The target was a phage tail assembly protein from Gammaproteobacteria.

Target sequence: MENPNSATITLNVPIKTSDKPIGSFTMRKPSAGELRGVKLFDMMQGDTAAYIEVLPRVTNPALTKGQAASLDLSDILQVMEKVGDWFAGKSESTPAA

Starting minibinder: SEELIRMIRRQMRIKKRQIDILQDRADRVDDEEEMERIYKEIIKLTKDINYLNSLLIEALRNQ

A model of the two together, with the target as the first chain:
């Protein structure tokens, strides 16, 4: 059974690093503790500042705040959509092909 | 109608005030289970506001 509380985000615009570019990362559903210090209402309304604070806590490889802030618009929208699905209570089972 | 619009806006304000109170409480709580309960309530209230906003948009179109 796949983990409904985790997602892989494939970036349209890879994040540059001093080593290899980051072309994708996994992201897990934030726990209550991982949301501390963030106004949840703002995050649910699409406030990117909230995501910049949370993404370092829940991504692998762990993004820095600077890397999260540098995400292409299309990529931050992917992230927001997935987080929104989690907050809506959607848990998608991907059927086996 | 203008009365329906005012009622919707009032309900949205009430729910936002409730969210602000809950968020302040969540910021001070050490118990993770209580934090999770509070965050679940904030999520529910935010969904309520989003629904009310869709009704507001529809009501404004019908003026």
């Amino acid at each position: 059974m796949e983990n409904p509380n985790s997602a892989t985000i494939t970036l349209n615009v890879p994040i540059k690093t001093s080593d290899k570019p980051i072309g994708s990362f996994t992201m897990r559903k934030p726990s209550a503790g991982e949301l501390r210090g963030v106004k949840l209402f703002d995050m649910m309304q699409g406030d990117t500042a909230a995501y910049i604070e949370v993404l370092p806590r829940v991504t692998n490889p762990a993004l820095t705040k600077g890397q999260a802030a540098s995400l292409d618009l299309s990529d931050i929208l992917q992230v927001m959509e997935k987080v929104g699905d989690w907050f809506a209570g959607k848990s998608e089972s991907t059927p086996a092909a | 109608s203008e009365e329906l619009i005012r009622m919707i806006r009032r309900q949205m304000r009430i729910k936002k005030r409730q969210i602000d109170i809950l968020q302040d409480r969540a910021d001070r709580v050490d118990d993770e289970e209580e934090m999770e309960r509070i965050y679940k309530e904030i999520i529910k209230l935010t969904k309520d506001i989003n629904y009310l906003n869709s009704l507001l948009i529809e009501a404004l179109r019908n003026q």

All structures and effects on binding described here were computed predictions, not measurements.

## Mutant 1

p.Ala26Arg + p.Glu32Asp + p.Ile42Glu was predicted to render the binder far less potent than the starting design. No reliable pose emerged. Binder Ala26 had grazed target Arg36, Glu32 had skimmed target Ser31, Ala32 and Gly33, and Ile42 had rested on target Leu40. Placing a charge against that leucine was plausibly costly, though no swap was tested separately.

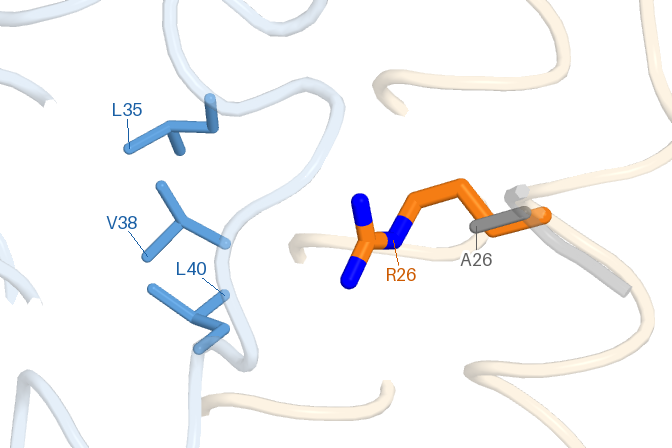
p.Ala26Arg overlaid on the earlier pose near target Leu35, Val38 and Leu40, with the old side chain gray, the new one orange and target residues blue. In every panel, a dashed line is a polar contact in that particular model; the text counts only contacts that most of the models share.

## Mutant 2

For the p.Arg28Ser + p.Glu32Ala variant, predicted affinity declined from that of the starting design. The complex could not be modelled with confidence. Binder Arg28 had made no lasting contact and Glu32 had only brushed the target, so the old contacts offered little explanation.

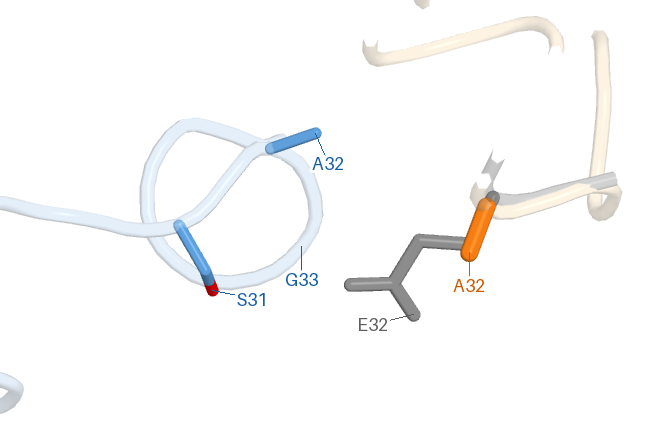
p.Glu32Ala overlaid on the earlier pose beside target Ser31, Ala32 and Gly33.

## Mutant 3

The p.Lys16Tyr + p.Arg28Tyr + p.Asn50Tyr mutant was expected to bind far less avidly than the starting design. Its placement was uncertain. Binder Lys16 had lain against target Phe41 and Asn50 had hydrogen-bonded to target Gln45, while Arg28 had no steady partner. Bulky rings may have fitted the contact sites poorly.

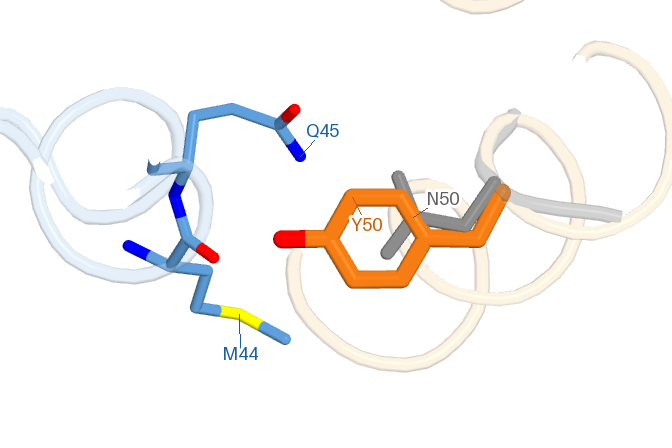
p.Asn50Tyr overlaid on the earlier pose near target Met44 and Gln45.

## Mutant 4

p.Gln11Arg + p.Val29Thr was predicted to make the binder more potent than the starting design. Position 11, in the binder's first helix, stayed free of steady target contact. In the loop, Thr29 kept the backbone hydrogen bond that valine had made with target Arg36. These contacts did not account for the gain, although a polar threonine might suit an exposed loop. Both swaps were carried forward.

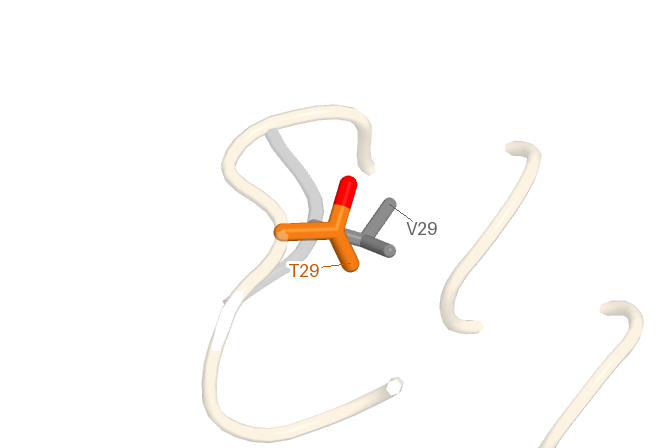
p.Val29Thr, with no target residue close enough to be drawn.

## Mutant 5

For the p.Asp27Trp + p.Tyr39Leu variant, computed affinity fell far below that of the best design so far, mutant 4. No dependable pose was found. Binder Asp27, late in the first helix, had formed a backbone hydrogen bond with target Arg36. Tyr39, in the second helix, had sat against target Ala32, Leu35 and Leu40. This mutant alone could not show which site mattered.

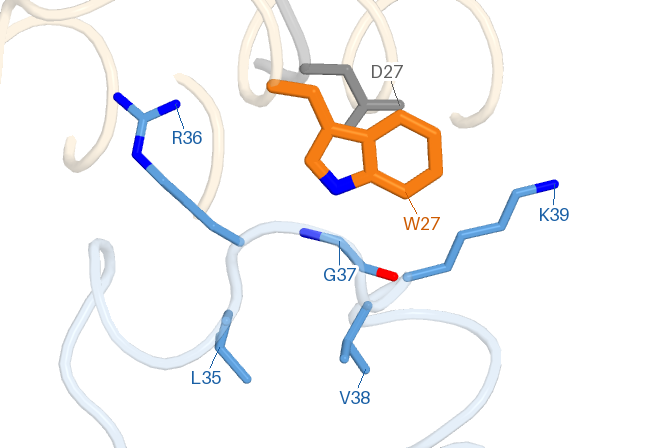
p.Asp27Trp beside target Leu35, Arg36, Gly37, Val38 and Lys39.

## Mutant 6

The p.Tyr39Leu mutant was expected to bind more avidly than mutant 4. The binder's new leucine met the same target residues as the tyrosine had: Ala32, Leu35 and Leu40. Binder Gln23 also recovered a hydrogen bond to the target's Val38 backbone, seen earlier in the starting design. A compact aliphatic side chain probably fitted this nonpolar patch better than a large ring bearing a hydroxyl.

The swap was kept, making this the best design so far. It also pointed to tryptophan at position 27 as the liability in mutant 5.

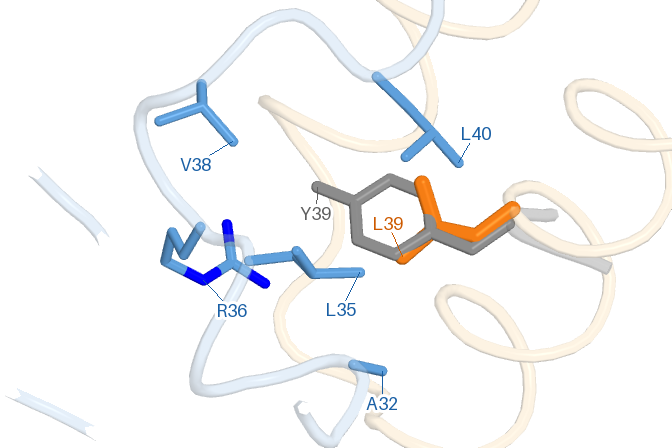
p.Tyr39Leu among target Ala32, Leu35, Arg36, Val38 and Leu40.

## Mutant 7

p.Glu32Asp + p.Asn53Arg left the binder about as potent, in prediction, as mutant 6. Binder Asp32 formed a salt bridge with target Arg36, where glutamate had merely grazed Ala32 and Gly33. Arg53 reached target Gln45 with a new hydrogen bond. However, binder Asp27 lost its backbone bond to Arg36 and Lys47 stopped leaning on target Ala88. Gains and losses may have cancelled, and neither swap was kept.

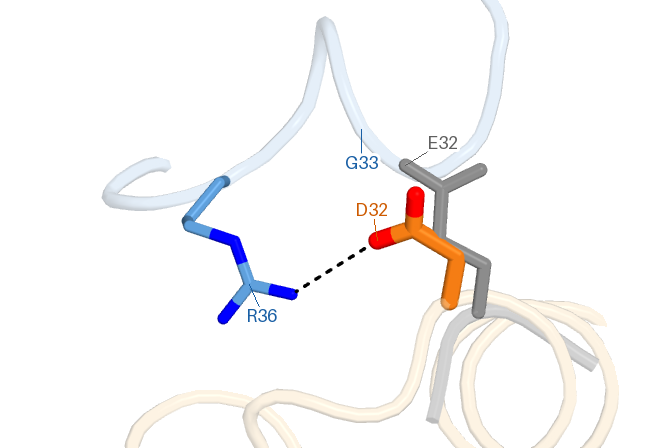
p.Glu32Asp near target Gly33 and Arg36.

## Mutant 8

For the p.Lys47Leu + p.Ile49Glu variant, modelled affinity dropped relative to mutant 6. Binder Leu47 touched target Met44 and Ala88, but its side chain could not replace the lysine's hydrogen bond to the target's Phe87 backbone. Glu49 still met target Phe41, now bringing a charge to an aromatic surface. Binder Gln23 also lost its bond to target Val38. Either swap could have contributed.

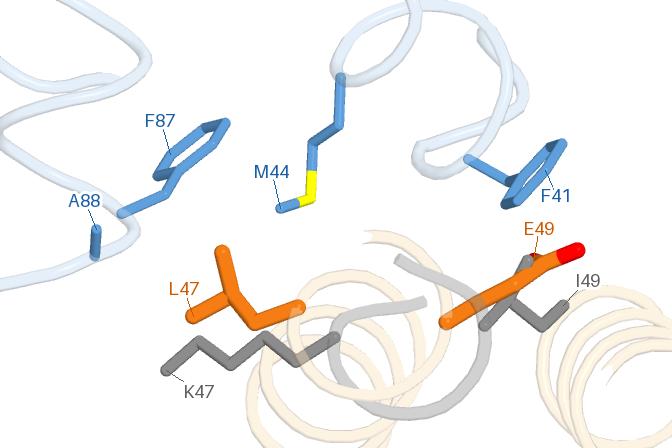
p.Lys47Leu + p.Ile49Glu with target Phe41, Met44, Phe87 and Ala88.

## Mutant 9

The p.Gln23Glu mutant was expected to bind much less avidly than mutant 6. In the binder's first helix, glutamine had lain along target Lys39 and hydrogen-bonded to the backbone of Val38 and Leu40. Glutamate stayed on Lys39 but bonded to the backbone of Leu40 and Phe41, while binder Ala26 gained a backbone bond to target Arg36.

An amide both donates and accepts hydrogen bonds, whereas a carboxylate only accepts them and is costly to remove from water. This stretch of target backbone probably favored the amide.

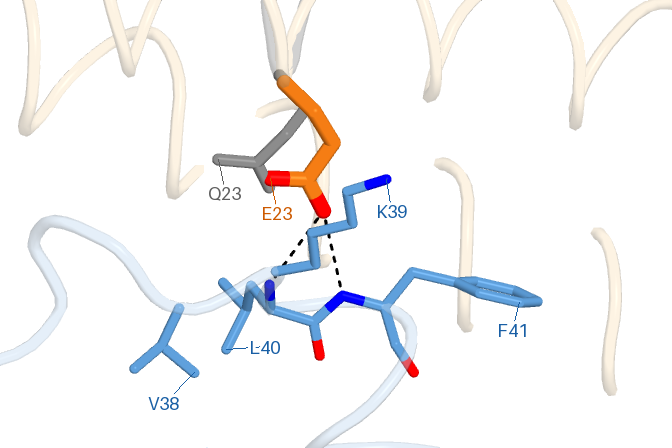
p.Gln23Glu alongside target Val38, Lys39, Leu40 and Phe41.

## Mutant 10

p.Lys16Glu + p.Leu39Met was predicted to render the binder far less potent than mutant 6. Binder Glu16 lost the contact with target Phe41 that lysine's long hydrocarbon stem could supply. Met39 retained the leucine's partners, target Ala32, Leu35 and Leu40. The lost contact was the more visible suspect, but the flexible methionine may also have fitted less well.

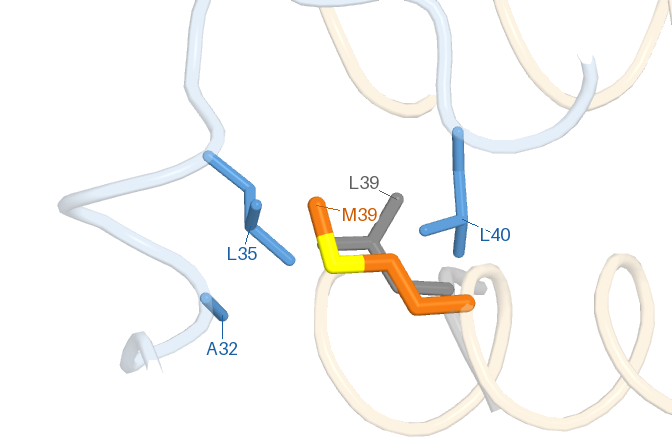
p.Leu39Met against target Ala32, Leu35 and Leu40.

## Mutant 11

For the p.Ala26Glu variant, predicted affinity fell steeply from that of mutant 6. No trustworthy pose was obtained, although binder Ala26 had only just reached target Arg36. A nearby arginine was thus no guarantee that an acid would help. The position may have had little room for a long, charged side chain, which would also fit the result with arginine in mutant 1.

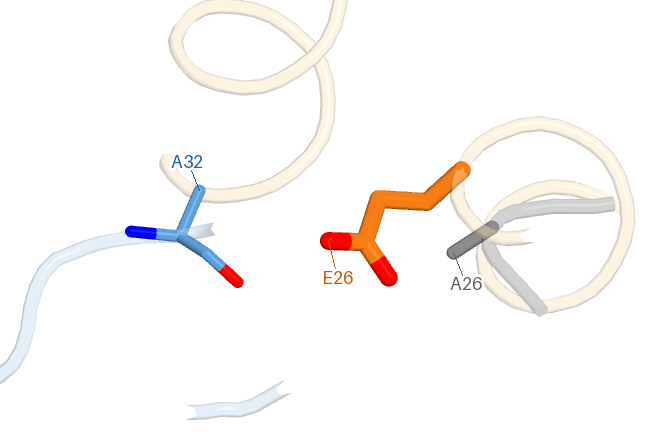
p.Ala26Glu shown with target Ala32.

## Mutant 12

The p.Ala26Leu + p.Thr29Glu + p.Ile43Ala mutant was expected to bind less avidly than mutant 6. Binder Leu26 found no steady partner, and Glu29 only grazed target Arg36, without the earlier backbone bond. Ala43 kept target Met44 and Phe87 and added Ala88, but lost Leu40.

Elsewhere, binder Glu36 gained a salt bridge with target Lys29, and binder Leu39 and Lys40 settled against Phe87. Meanwhile, binder Gln23 lost its bonds to the target backbone and Met35 left Arg36. The binder appeared to have shifted, and its new contacts did not seem to compensate.

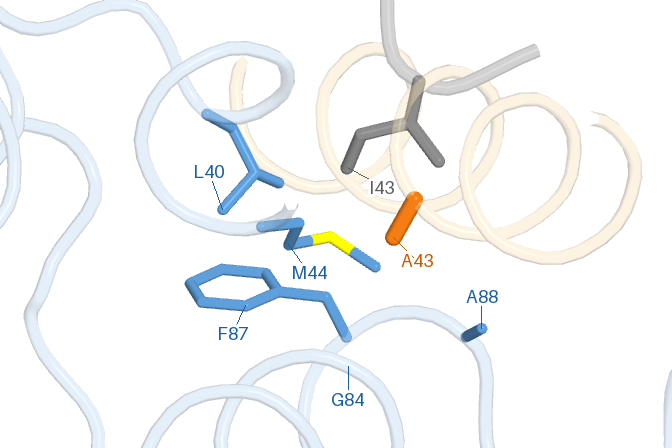
p.Ile43Ala near target Leu40, Met44, Gly84, Phe87 and Ala88.

## Mutant 13

p.Thr46Ala was predicted to make the binder much less potent than mutant 6. Both side chains, in the middle of the binder's second helix, contacted target Phe41 and Met44, so a change of partners did not explain the loss. Threonine's branched side chain probably filled space that alanine's methyl group left empty.

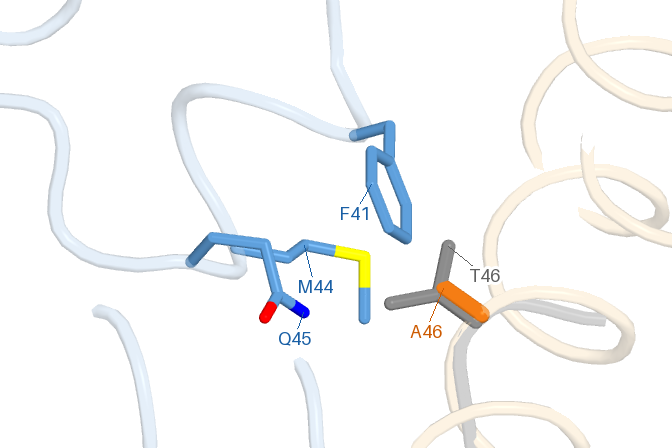
p.Thr46Ala beside target Phe41, Met44 and Gln45.

## Mutant 14

For the p.Glu36Asp + p.Ile43Phe + p.Ile49Val variant, computed affinity declined sharply relative to mutant 6. Binder Asp36 still skimmed target Ala32, and Val49 still met target Phe41. Phe43 kept target Met44 and Phe87 but lost Leu40, and binder Lys47 lost its hold on Phe87 and Ala88. The ring may have been too bulky for the site, though its effect was not isolated.

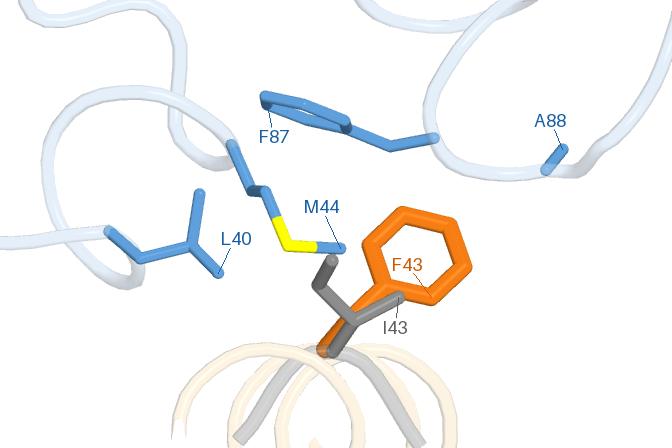
p.Ile43Phe among target Leu40, Met44, Phe87 and Ala88.

## Mutant 15

The p.Gln23Arg + p.Leu39Ile mutant was expected to bind far less avidly than mutant 6. Its pose was unreliable. Arginine is longer than glutamine and its side chain only donates hydrogen bonds, so it may have mismatched the backbone of target Val38 and Leu40. Isoleucine's earlier branch could also have disturbed the fit against target Ala32, Leu35 and Leu40.

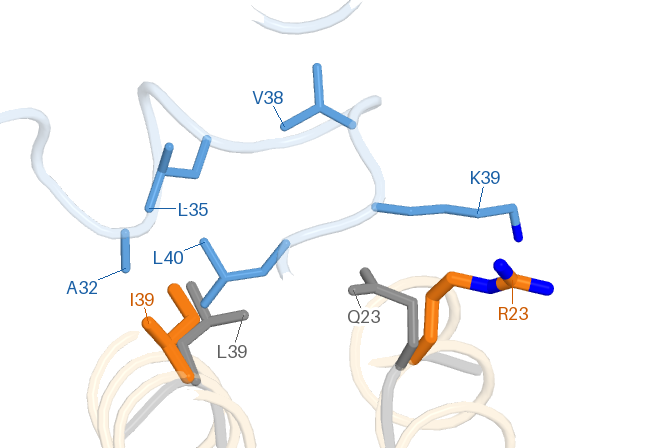
p.Gln23Arg + p.Leu39Ile overlaid on the earlier pose with target Ala32, Leu35, Val38, Lys39 and Leu40.

## Mutant 16

p.Glu32Gln was predicted to leave the binder less potent than mutant 6. Contacts changed little: the binder's glutamate had brushed target Ala32 and Gly33, and glutamine brushed only Ala32. Removing a negative charge near target Arg36 was a plausible cause, consistent with the decline in mutant 2, which had alanine here, and the tolerance of aspartate in mutant 7.

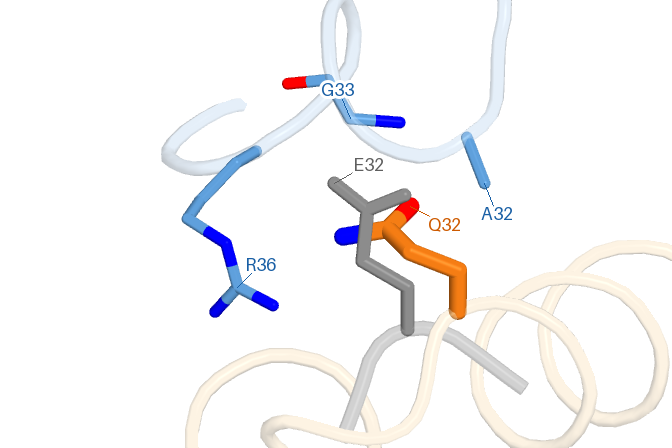
p.Glu32Gln near target Ala32, Gly33 and Arg36.

## Mutant 17

For the p.Asp30Gly + p.Met35Leu + p.Lys40Asp variant, predicted affinity improved over that of mutant 6. Gly30 in the binder's loop now came into light contact with target Arg36. Binder Leu35 kept the methionine's contacts with target Ala32 and Arg36, and binder position 40 still had no steady partner.

Binder Glu32 gained a salt bridge with Arg36, while Asp27 lost its backbone bond to it. A more flexible loop may have allowed this exchange, but no swap could be credited alone. All were carried forward, making this the best design so far.

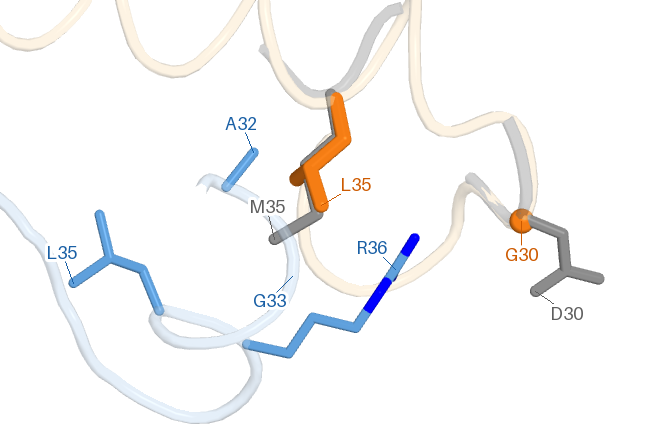
p.Asp30Gly + p.Met35Leu with target Ala32, Gly33, Leu35 and Arg36.

## Mutant 18

The p.Glu36Gln + p.Ile43Thr + p.Lys47Ala mutant was expected to bind much less avidly than mutant 17. Binder Gln36 sat more firmly on target Ala32, but Thr43 retained only target Met44, losing Leu40 and Phe87. Ala47 gave up the lysine's hydrogen bonds to the backbone of target Phe87 and Ala88, along with its packing on Ala88. Shortening both side chains probably loosened this end of the interface.

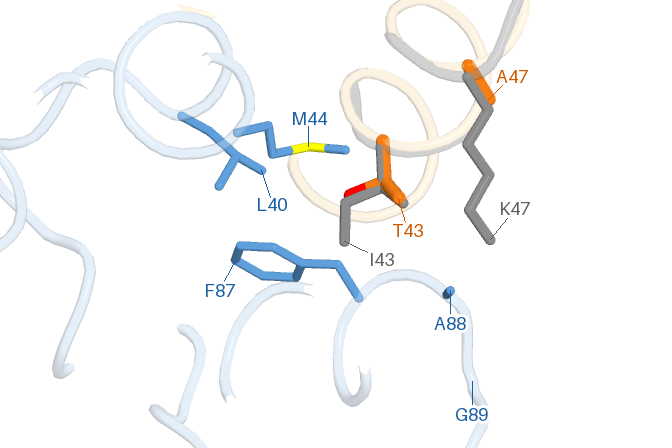
p.Ile43Thr + p.Lys47Ala near target Leu40, Met44, Phe87, Ala88 and Gly89.

## The resulting design

Mutant 17 was the best overall, with a confidently modelled interface and far better predicted binding than the starting design. It carried p.Gln11Arg + p.Val29Thr + p.Asp30Gly + p.Met35Leu + p.Tyr39Leu + p.Lys40Asp.

Final sequence: SEELIRMIRRRMRIKKRQIDILQDRADRTGDEEELERILDEIIKLTKDINYLNSLLIEALRNQ

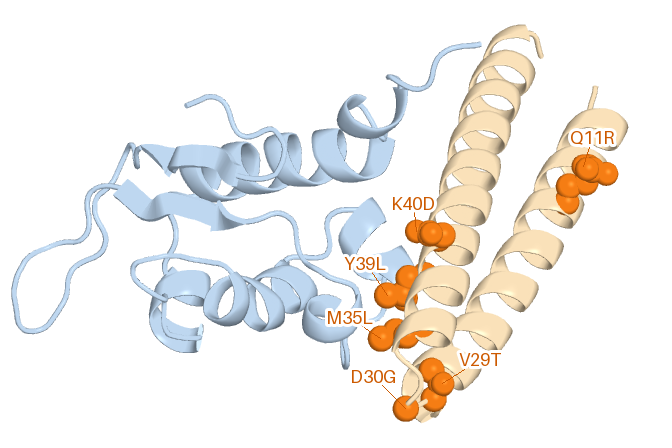
The whole final complex, with the target pale blue, the binder pale orange and side chains that differ from the start as orange spheres.

## What the target favored

The predictions favored close nonpolar packing by moderately sized side chains. Binder Leu39, Ile42 and Ile43 covered target Leu40, with Ile43 also reaching Met44 and Phe87. Binder Lys16, Ile19, Thr46 and Ile49 surrounded target Phe41. Single swaps supported leucine over tyrosine at position 39 and threonine over alanine at 46. Alanine, threonine and phenylalanine at 43 each lost Leu40, though always alongside other swaps.

The favored polar contacts were specific. Binder Gln23 offered a neutral amide to the backbone of target Val38 and Leu40, and Lys47 donated hydrogen bonds to the backbone of target Phe87 and Ala88. Target Arg36 was held by an acid at binder position 32, a backbone bond from Thr29 and packing from binder Leu35.

The predictions argued most directly against an acid at binder position 23 or 26, tryptophan at 27, removing the charge at 32 and shrinking 46. With less certainty, they favored keeping alanine at 26 and lysine at 16 and 47, and avoiding acids against target Leu40 and Phe41.